Client: The target is an Hpt domain-containing protein from Paucidesulfovibrio.

Target sequence: MGQRVDFDPDALMQNLEYDRELLCELLQAYVEDAPIRLAALTSSVENDEPGGVVTAAHSLKGMSSVIRVNGLEQQALELEMAGRDGDMDKIRTLFSTFQHDLERVLVQAREYLATN

Starting antibody Fv, numbered sequentially along each chain: VH: QVQLVQSGAEMKKPGSSVKVSCKASGGLLLFVQVDWVRQAPGQGLEWMGGIIQFLKSTKYAEKFQGRLTITADRATNTAYMELSSLRFEDTAIYYCARGNQFAGEPEPFPYWGQGTLVTVSS VL: DIVMTQSPLSLPVTPGEPASISCRSNQSLLDGDGGFSLNWYLQRPGQSPQVLIYFVSTRHPGVPDRFSGSGSGTDFTLKISRVEAEDVGVYYCMQSSYLPYTFGPGTKVDIK

Folding the sequences together gives this model.
Amino acid sequence: MGQRVDFDPDALMQNLEYDRELLCELLQAYVEDAPIRLAALTSSVENDEPGGVVTAAHSLKGMSSVIRVNGLEQQALELEMAGRDGDMDKIRTLFSTFQHDLERVLVQAREYLATN
Amino acid sequence: QVQLVQSGAEMKKPGSSVKVSCKASGGLLLFVQVDWVRQAPGQGLEWMGGIIQFLKSTKYAEKFQGRLTITADRATNTAYMELSSLRFEDTAIYYCARGNQFAGEPEPFPYWGQGTLVTVSS
Amino acid sequence: DIVMTQSPLSLPVTPGEPASISCRSNQSLLDGDGGFSLNWYLQRPGQSPQVLIYFVSTRHPGVPDRFSGSGSGTDFTLKISRVEAEDVGVYYCMQSSYLPYTFGPGTKVDIK
Repeated sequence: MGQRVDFDPDALMQNLEYDRELLCELLQAYVEDAPIRLAALTSSVENDEPGGVVTAAHSLKGMSSVIRVNGLEQQALELEMAGRDGDMDKIRTLFSTFQHDLERVLVQAREYLATN
Repeated sequence: QVQLVQSGAEMKKPGSSVKVSCKASGGLLLFVQVDWVRQAPGQGLEWMGGIIQFLKSTKYAEKFQGRLTITADRATNTAYMELSSLRFEDTAIYYCARGNQFAGEPEPFPYWGQGTLVTVSS
Repeated sequence: DIVMTQSPLSLPVTPGEPASISCRSNQSLLDGDGGFSLNWYLQRPGQSPQVLIYFVSTRHPGVPDRFSGSGSGTDFTLKISRVEAEDVGVYYCMQSSYLPYTFGPGTKVDIK
């Protein structure tokens, strides 16, 4: 069974005790920072730098956990572990799915901010 | 620009308490780990404890359990430590430090306050 | 508590020469994610500590590439390939794999 890879504002709102201001502040920080970390991950993958993959994936794992996107959190963990193993083939396979799913979650988060 | 500004130096007597503040700008403390580290004169660094406010998580080094309290105030974007039952050996510079924008970031303590000297003497 | 040690405790250096600082823990720093949260800080005289390296070998943005970190398990090293006058101060390793976080005793780097 696959992990959920969509942003779920209702689930996140419950975890923030229905504090919409807090939710929007959290999402604003996420949409500003996640692209920077994704760019760092992308560069490390393109340059065959497994140490950089570990660092960027670890950051993105924490960020995904905070906004409650368990699918991205799990994918980031797998990338981090593959980076520690130095397994660039596995990293490239995992990265393709992760990049796609993260970019979709970013679109969803930005849409939430625009309408709320 | 992330900045952490701490309250000023304190002169305290043994047995009293001290409360040190750490006010942040350039980002919310709510979403980051804030830690307290002290340094006695001529000595190294000692981690005391930390807080992650939005997770309601507070951790203390066992040596300070029972006399250290770490809190934070969302409205003023300020973290605090309070150390009670002060002793001469508690004379130190007390630093607050924070992580990057989200808890669980791999880089611990990239941002530090300027330090607060607490002197405990008779 | 995990005890961190450093060697040497005092390191006189000549500008332009390499320097190496060893850090050891009394327990493995391997965490549940398969990594080692071993970090290096520099405290220049009269200043707050500043991070140089985290996750054993990742440089903080803006840290010159003459600083490098390596190691695993219980044994870690900070190297400075060519020491500059601005590198003087006390270098601390710190483990953040397990609570409580613990620092090494520091290595004072001075110009000869």

Consultant: Every structure here is predicted, and every binding outcome is inferred from those structures, not measured.

Client: What happens with VH F31Y in CDR-H1, VH F102Y in CDR-H3 and VL D33P in CDR-L1?

Consultant: This step is predicted to be very damaging. Originally, VH F31 rests against target L22, E25 and L26, and VH F102 against target L26, A29, Y30, M63 and V66. VL D33 forms a salt bridge with target K61. The variant cannot be placed reliably, so hydroxyls on a greasy surface and a missing charge are only possible causes.

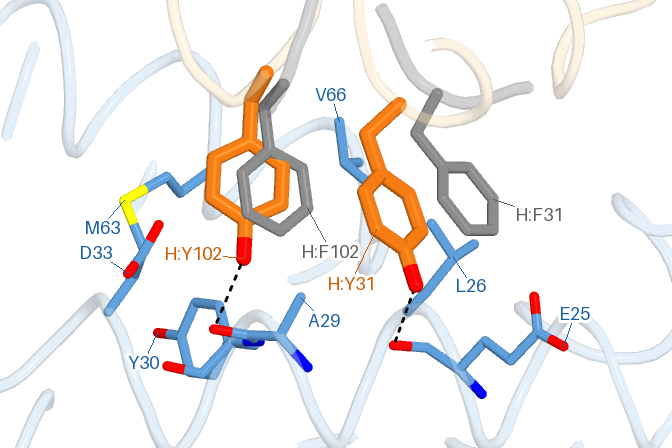
VH F102Y and F31Y are shown near target L26, Y30 and M63, with old side chains gray, new ones orange and target residues blue. Here and below, any dashes link polar atoms that lie close in one sampled model; some don't hold up in repeat predictions, and the text doesn't count them.

Client: And VL G34R, in CDR-L1?

Consultant: It is expected to reduce affinity. The glycine just brushes target R84, and the variant has no dependable pose. Repulsion between the arginines is one possibility.

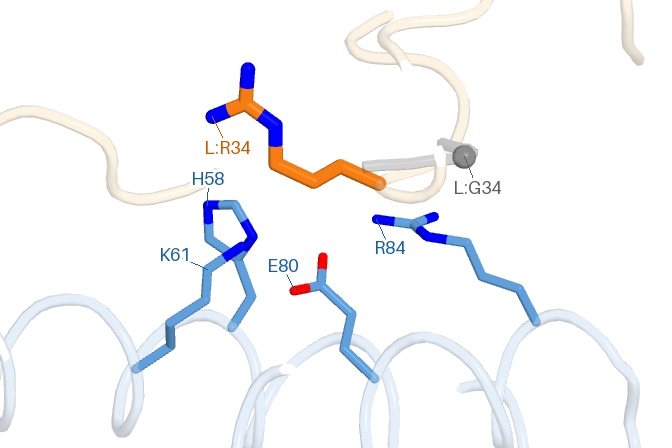
VL G34R is overlaid on the earlier pose, near target K61, E80 and R84.

Client: What about VH G104D, in CDR-H3?

Consultant: It is predicted to be tolerated, with no real change. A faint contact with target H58 becomes a hydrogen bond, which may only repay the cost of taking aspartate out of water. The glycine stays.

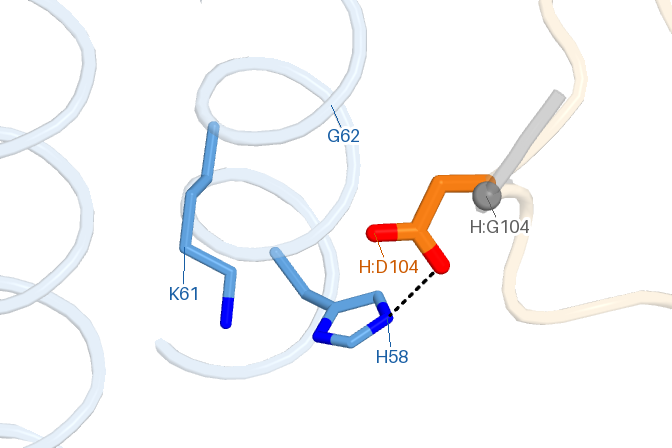
VH G104D is shown with target H58, K61 and G62.

Client: How does VH F102D fare?

Consultant: By the model, it is far less likely to bind. The ring lay on the largely hydrophobic patch around target L26, M63 and V66, and with aspartate no convincing pose emerges. A short, charged side chain probably suits that patch poorly.

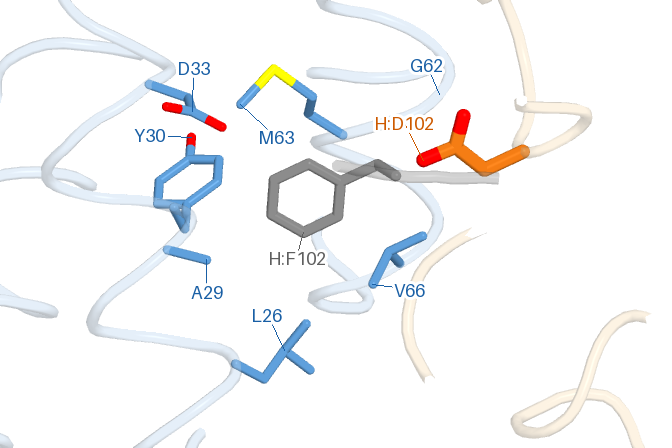
VH F102D is overlaid on the earlier pose, near target L26, Y30, M63 and V66.

Client: And next door, VH A103L?

Consultant: Predicted affinity is about unchanged. Alanine grazes target G62 and V66, whereas leucine settles against V66, and VL F55 gains contact with target R84. There seems to be room here but little reward for filling it, so the starting Fv remains the best design so far.

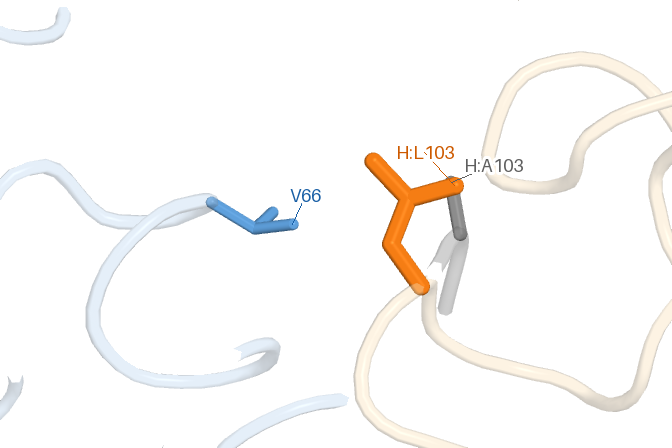
VH A103L is shown with target V66.

Client: What does VH V32Y do in CDR-H1?

Consultant: It is expected to enhance affinity, and is carried forward. Valine has no lasting target contact, but tyrosine hydrogen-bonds to target D33, probably thanks to its reach and hydroxyl. VH F54 also gains packing against target L16 and L22, and the VH N100 backbone bonds to target R37.

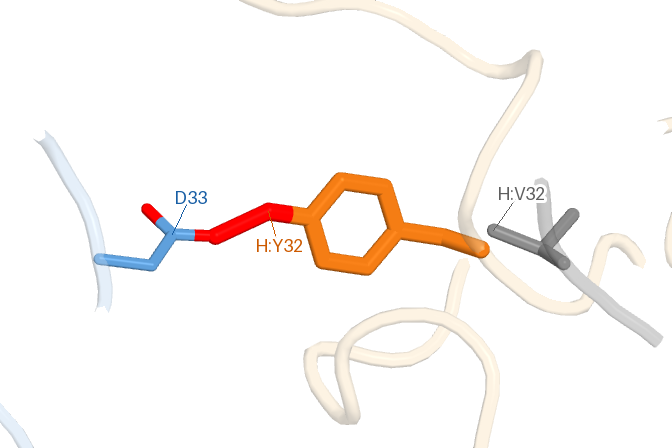
VH V32Y is shown with target D33.

Client: On that background, what about VH L30F in CDR-H1, with VH F102P and VL G34Y?

Consultant: The combination is predicted to bind more weakly. VH F30 makes firmer contact with target L22, and VL Y34, like the glycine, only skims target R84. VH P102 meets target G62 and M63, giving up the ring's hold on target L26, A29 and V66. The binder shifts, and VH R74 loses its salt bridge to target D19. Proline is a plausible culprit, but this step doesn't isolate it.

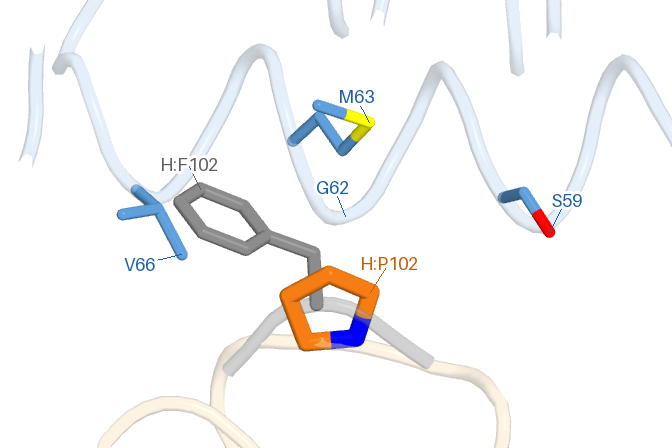
VH F102P is shown near target G62, M63 and V66, with the old binder overlaid on the new pose.

Client: And VH L30Y with VL D33E and VL G35N, the latter two in CDR-L1?

Consultant: Together they are predicted to be advantageous, giving the best design so far. VH Y30 lies against target L22, which leucine hardly reached. VL E33 makes a salt bridge to target K61, though it remains near the like-charged target E80. VL N35 hydrogen-bonds to target H58, E80 and R84, where glycine only brushed R84. An amide both donates and accepts hydrogen bonds, which may suit this mixed patch, but the credit belongs to the set.

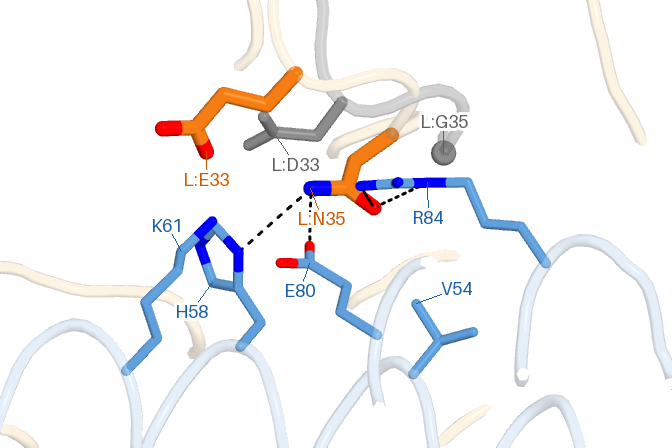
VL D33E and G35N are shown with target H58, K61, E80 and R84.

Client: What comes of VH N100L, in CDR-H3?

Consultant: It is expected to reduce affinity sharply. The backbone bond to target R37 survives, but VH Q101 loses a bond to the backbone of target S59, VH P106 leaves that serine, and VH F54 leaves target L16. The asparagine may help shape the loop, though its own target contact doesn't explain the drop.

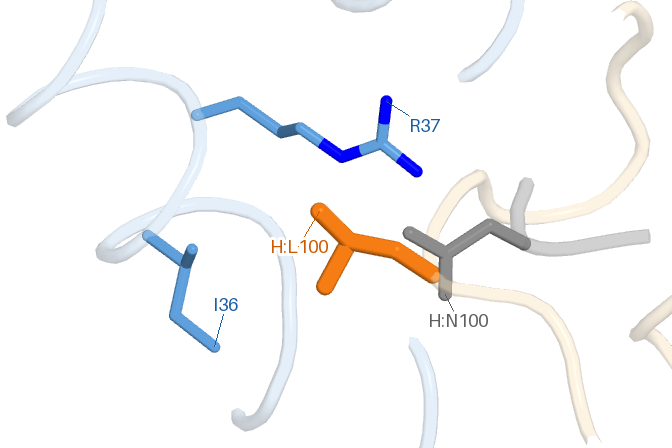
VH N100L is shown with target I36 and R37.

Client: How about VH F31I?

Consultant: This variant is predicted to bind much more tightly and becomes the best design so far. Phenylalanine spanned target L22, E25 and L26, while isoleucine keeps only L26. However, VH F54 now reaches target L22 and L26, and VH A103 meets target G62. Some contacts go, including the VH N100 bond to target R37. The smaller hydrophobic side chain may let neighbouring loops seat better.

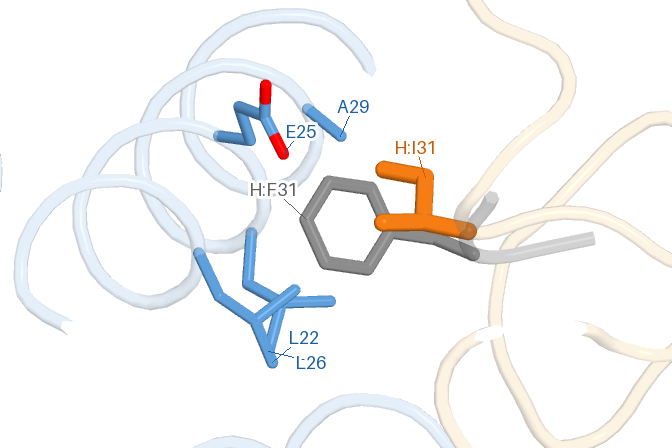
VH F31I is shown with target L22, E25, L26 and A29.

Client: And VH F54R, in CDR-H2?

Consultant: The substitution is predicted to be tolerated, without gain, so phenylalanine stays. Arginine covers target L22 and L26 as the ring did, presumably using its hydrocarbon stem.

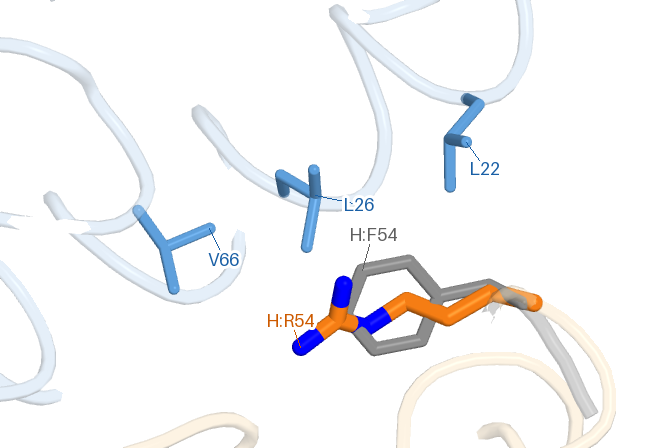
VH F54R is shown with target L22, L26 and V66.

Client: What about VL T58F, in CDR-L2?

Consultant: The model makes it far less likely to bind. Threonine both touches and hydrogen-bonds to target T55. Phenylalanine keeps only the packing, and VH A103 parts from target G62. A small hydroxyl-bearing side chain appears to matter here.

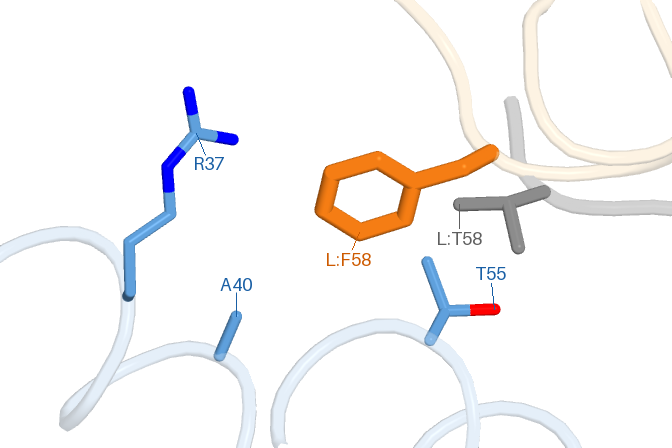
VL T58F is shown with target R37, A40 and T55.

Client: Suppose VL T58F comes with VH S57I in CDR-H2 and VH Q101F in CDR-H3?

Consultant: That is also predicted to be very damaging. Neither residue at VH 57 holds a target contact. VH F101 lies against target D33, R37 and M63 but lacks glutamine's hydrogen bonds to target R37 and S59. VL F58 spreads over target G51, G52 and T55, again without the hydrogen bond. Since VL T58F alone does so poorly, the other substitutions can't be judged separately.

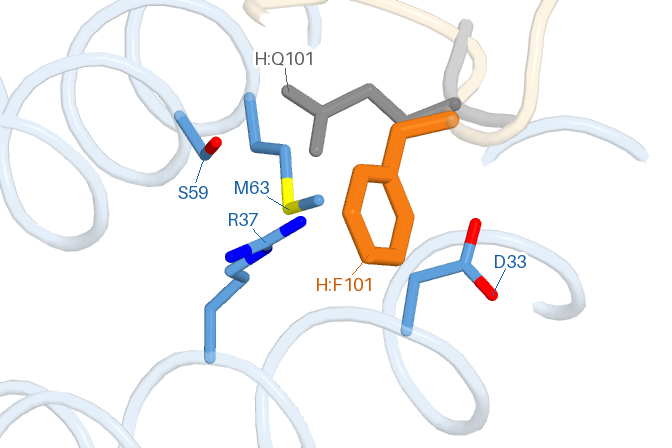
VH Q101F is shown with target D33, R37, S59 and M63.

Client: And the framework substitution VL Y54R?

Consultant: The Fv is predicted to bind much more weakly. Tyrosine leans on target T55, whereas arginine finds no stable partner. VL N35 also loses its bond to target H58, and VH A103 its contact with target G62, suggesting that the ring helps position the wider interface.

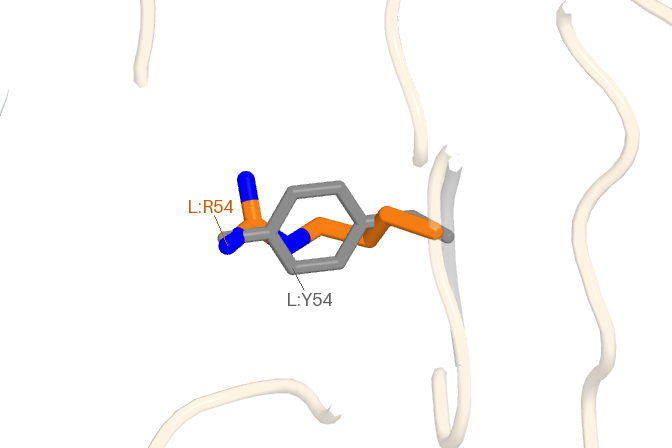
VL Y54R is shown with the old binder overlaid on the new pose and no target residue near enough to draw.

Client: What about VH K56D in CDR-H2, with VH G104T and VL G34W?

Consultant: They are expected to reduce affinity greatly. VH 56 has no lasting contact before or after, and VH T104 firms up a faint contact with target G62. VL W34 lies against target P50, G51 and R84, but glycine's backbone bond to R84 is gone. VH F102 also loses target L26. Added bulk may disturb the fit, though no single substitution can be blamed.

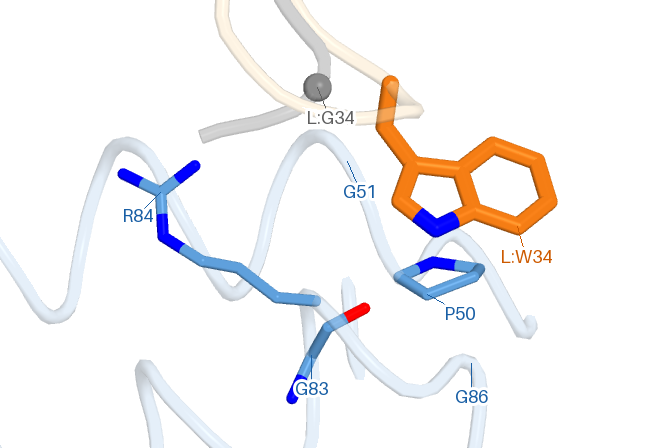
VL G34W is shown near target P50, G51 and R84, with the old binder overlaid on the new pose.

Client: And VH F102L?

Consultant: It is predicted to bind more weakly. Leucine retains target L26, A29 and V66 but misses Y30, M63 and I67, all of which the ring reached. Hydrophobicity alone seems insufficient without the ring's size and shape.

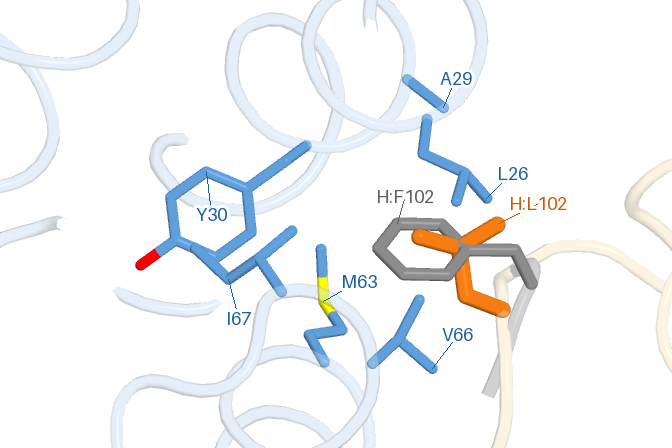
VH F102L is shown with target L26, A29, Y30, M63, V66 and I67.

Client: Which design is best overall?

Consultant: The one carrying VH L30Y, F31I and V32Y with VL D33E and G35N, which is predicted to bind much more tightly than the start and has a confidently modelled interface.

Its sequence is: VH: QVQLVQSGAEMKKPGSSVKVSCKASGGLLYIYQVDWVRQAPGQGLEWMGGIIQFLKSTKYAEKFQGRLTITADRATNTAYMELSSLRFEDTAIYYCARGNQFAGEPEPFPYWGQGTLVTVSS VL: DIVMTQSPLSLPVTPGEPASISCRSNQSLLDGEGNFSLNWYLQRPGQSPQVLIYFVSTRHPGVPDRFSGSGSGTDFTLKISRVEAEDVGVYYCMQSSYLPYTFGPGTKVDIK

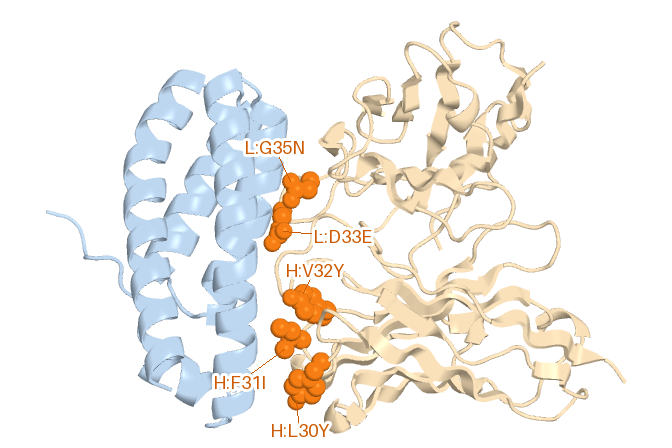
The final complex shows the target in pale blue, the binder in pale orange and side chains that differ from the start as orange spheres.

Client: So what does this target want from a binder?

Consultant: The predictions favor hydrophobic cover for the target's helical face around L22, L26, M63 and V66. That means phenylalanine at VH 102, the smaller isoleucine at VH 31, and a side chain at VH 54 that can lie against leucines. Tyrosine is favored at VH 32, although its bond to target D33 doesn't persist in the final model.

Around that patch, they favor polar partners: VH Q101 for target R37 and S59, VL N35 for target H58, E80 and R84, and VL T58 for target T55, which the VL Y54 ring also touches. They favor keeping VH N100 and VL G34 too.

They argue against charging or shrinking VH 102, putting arginine at VL 34 or VL 54, and trading hydrogen bonds for bulk. An added contact alone doesn't assure higher predicted affinity.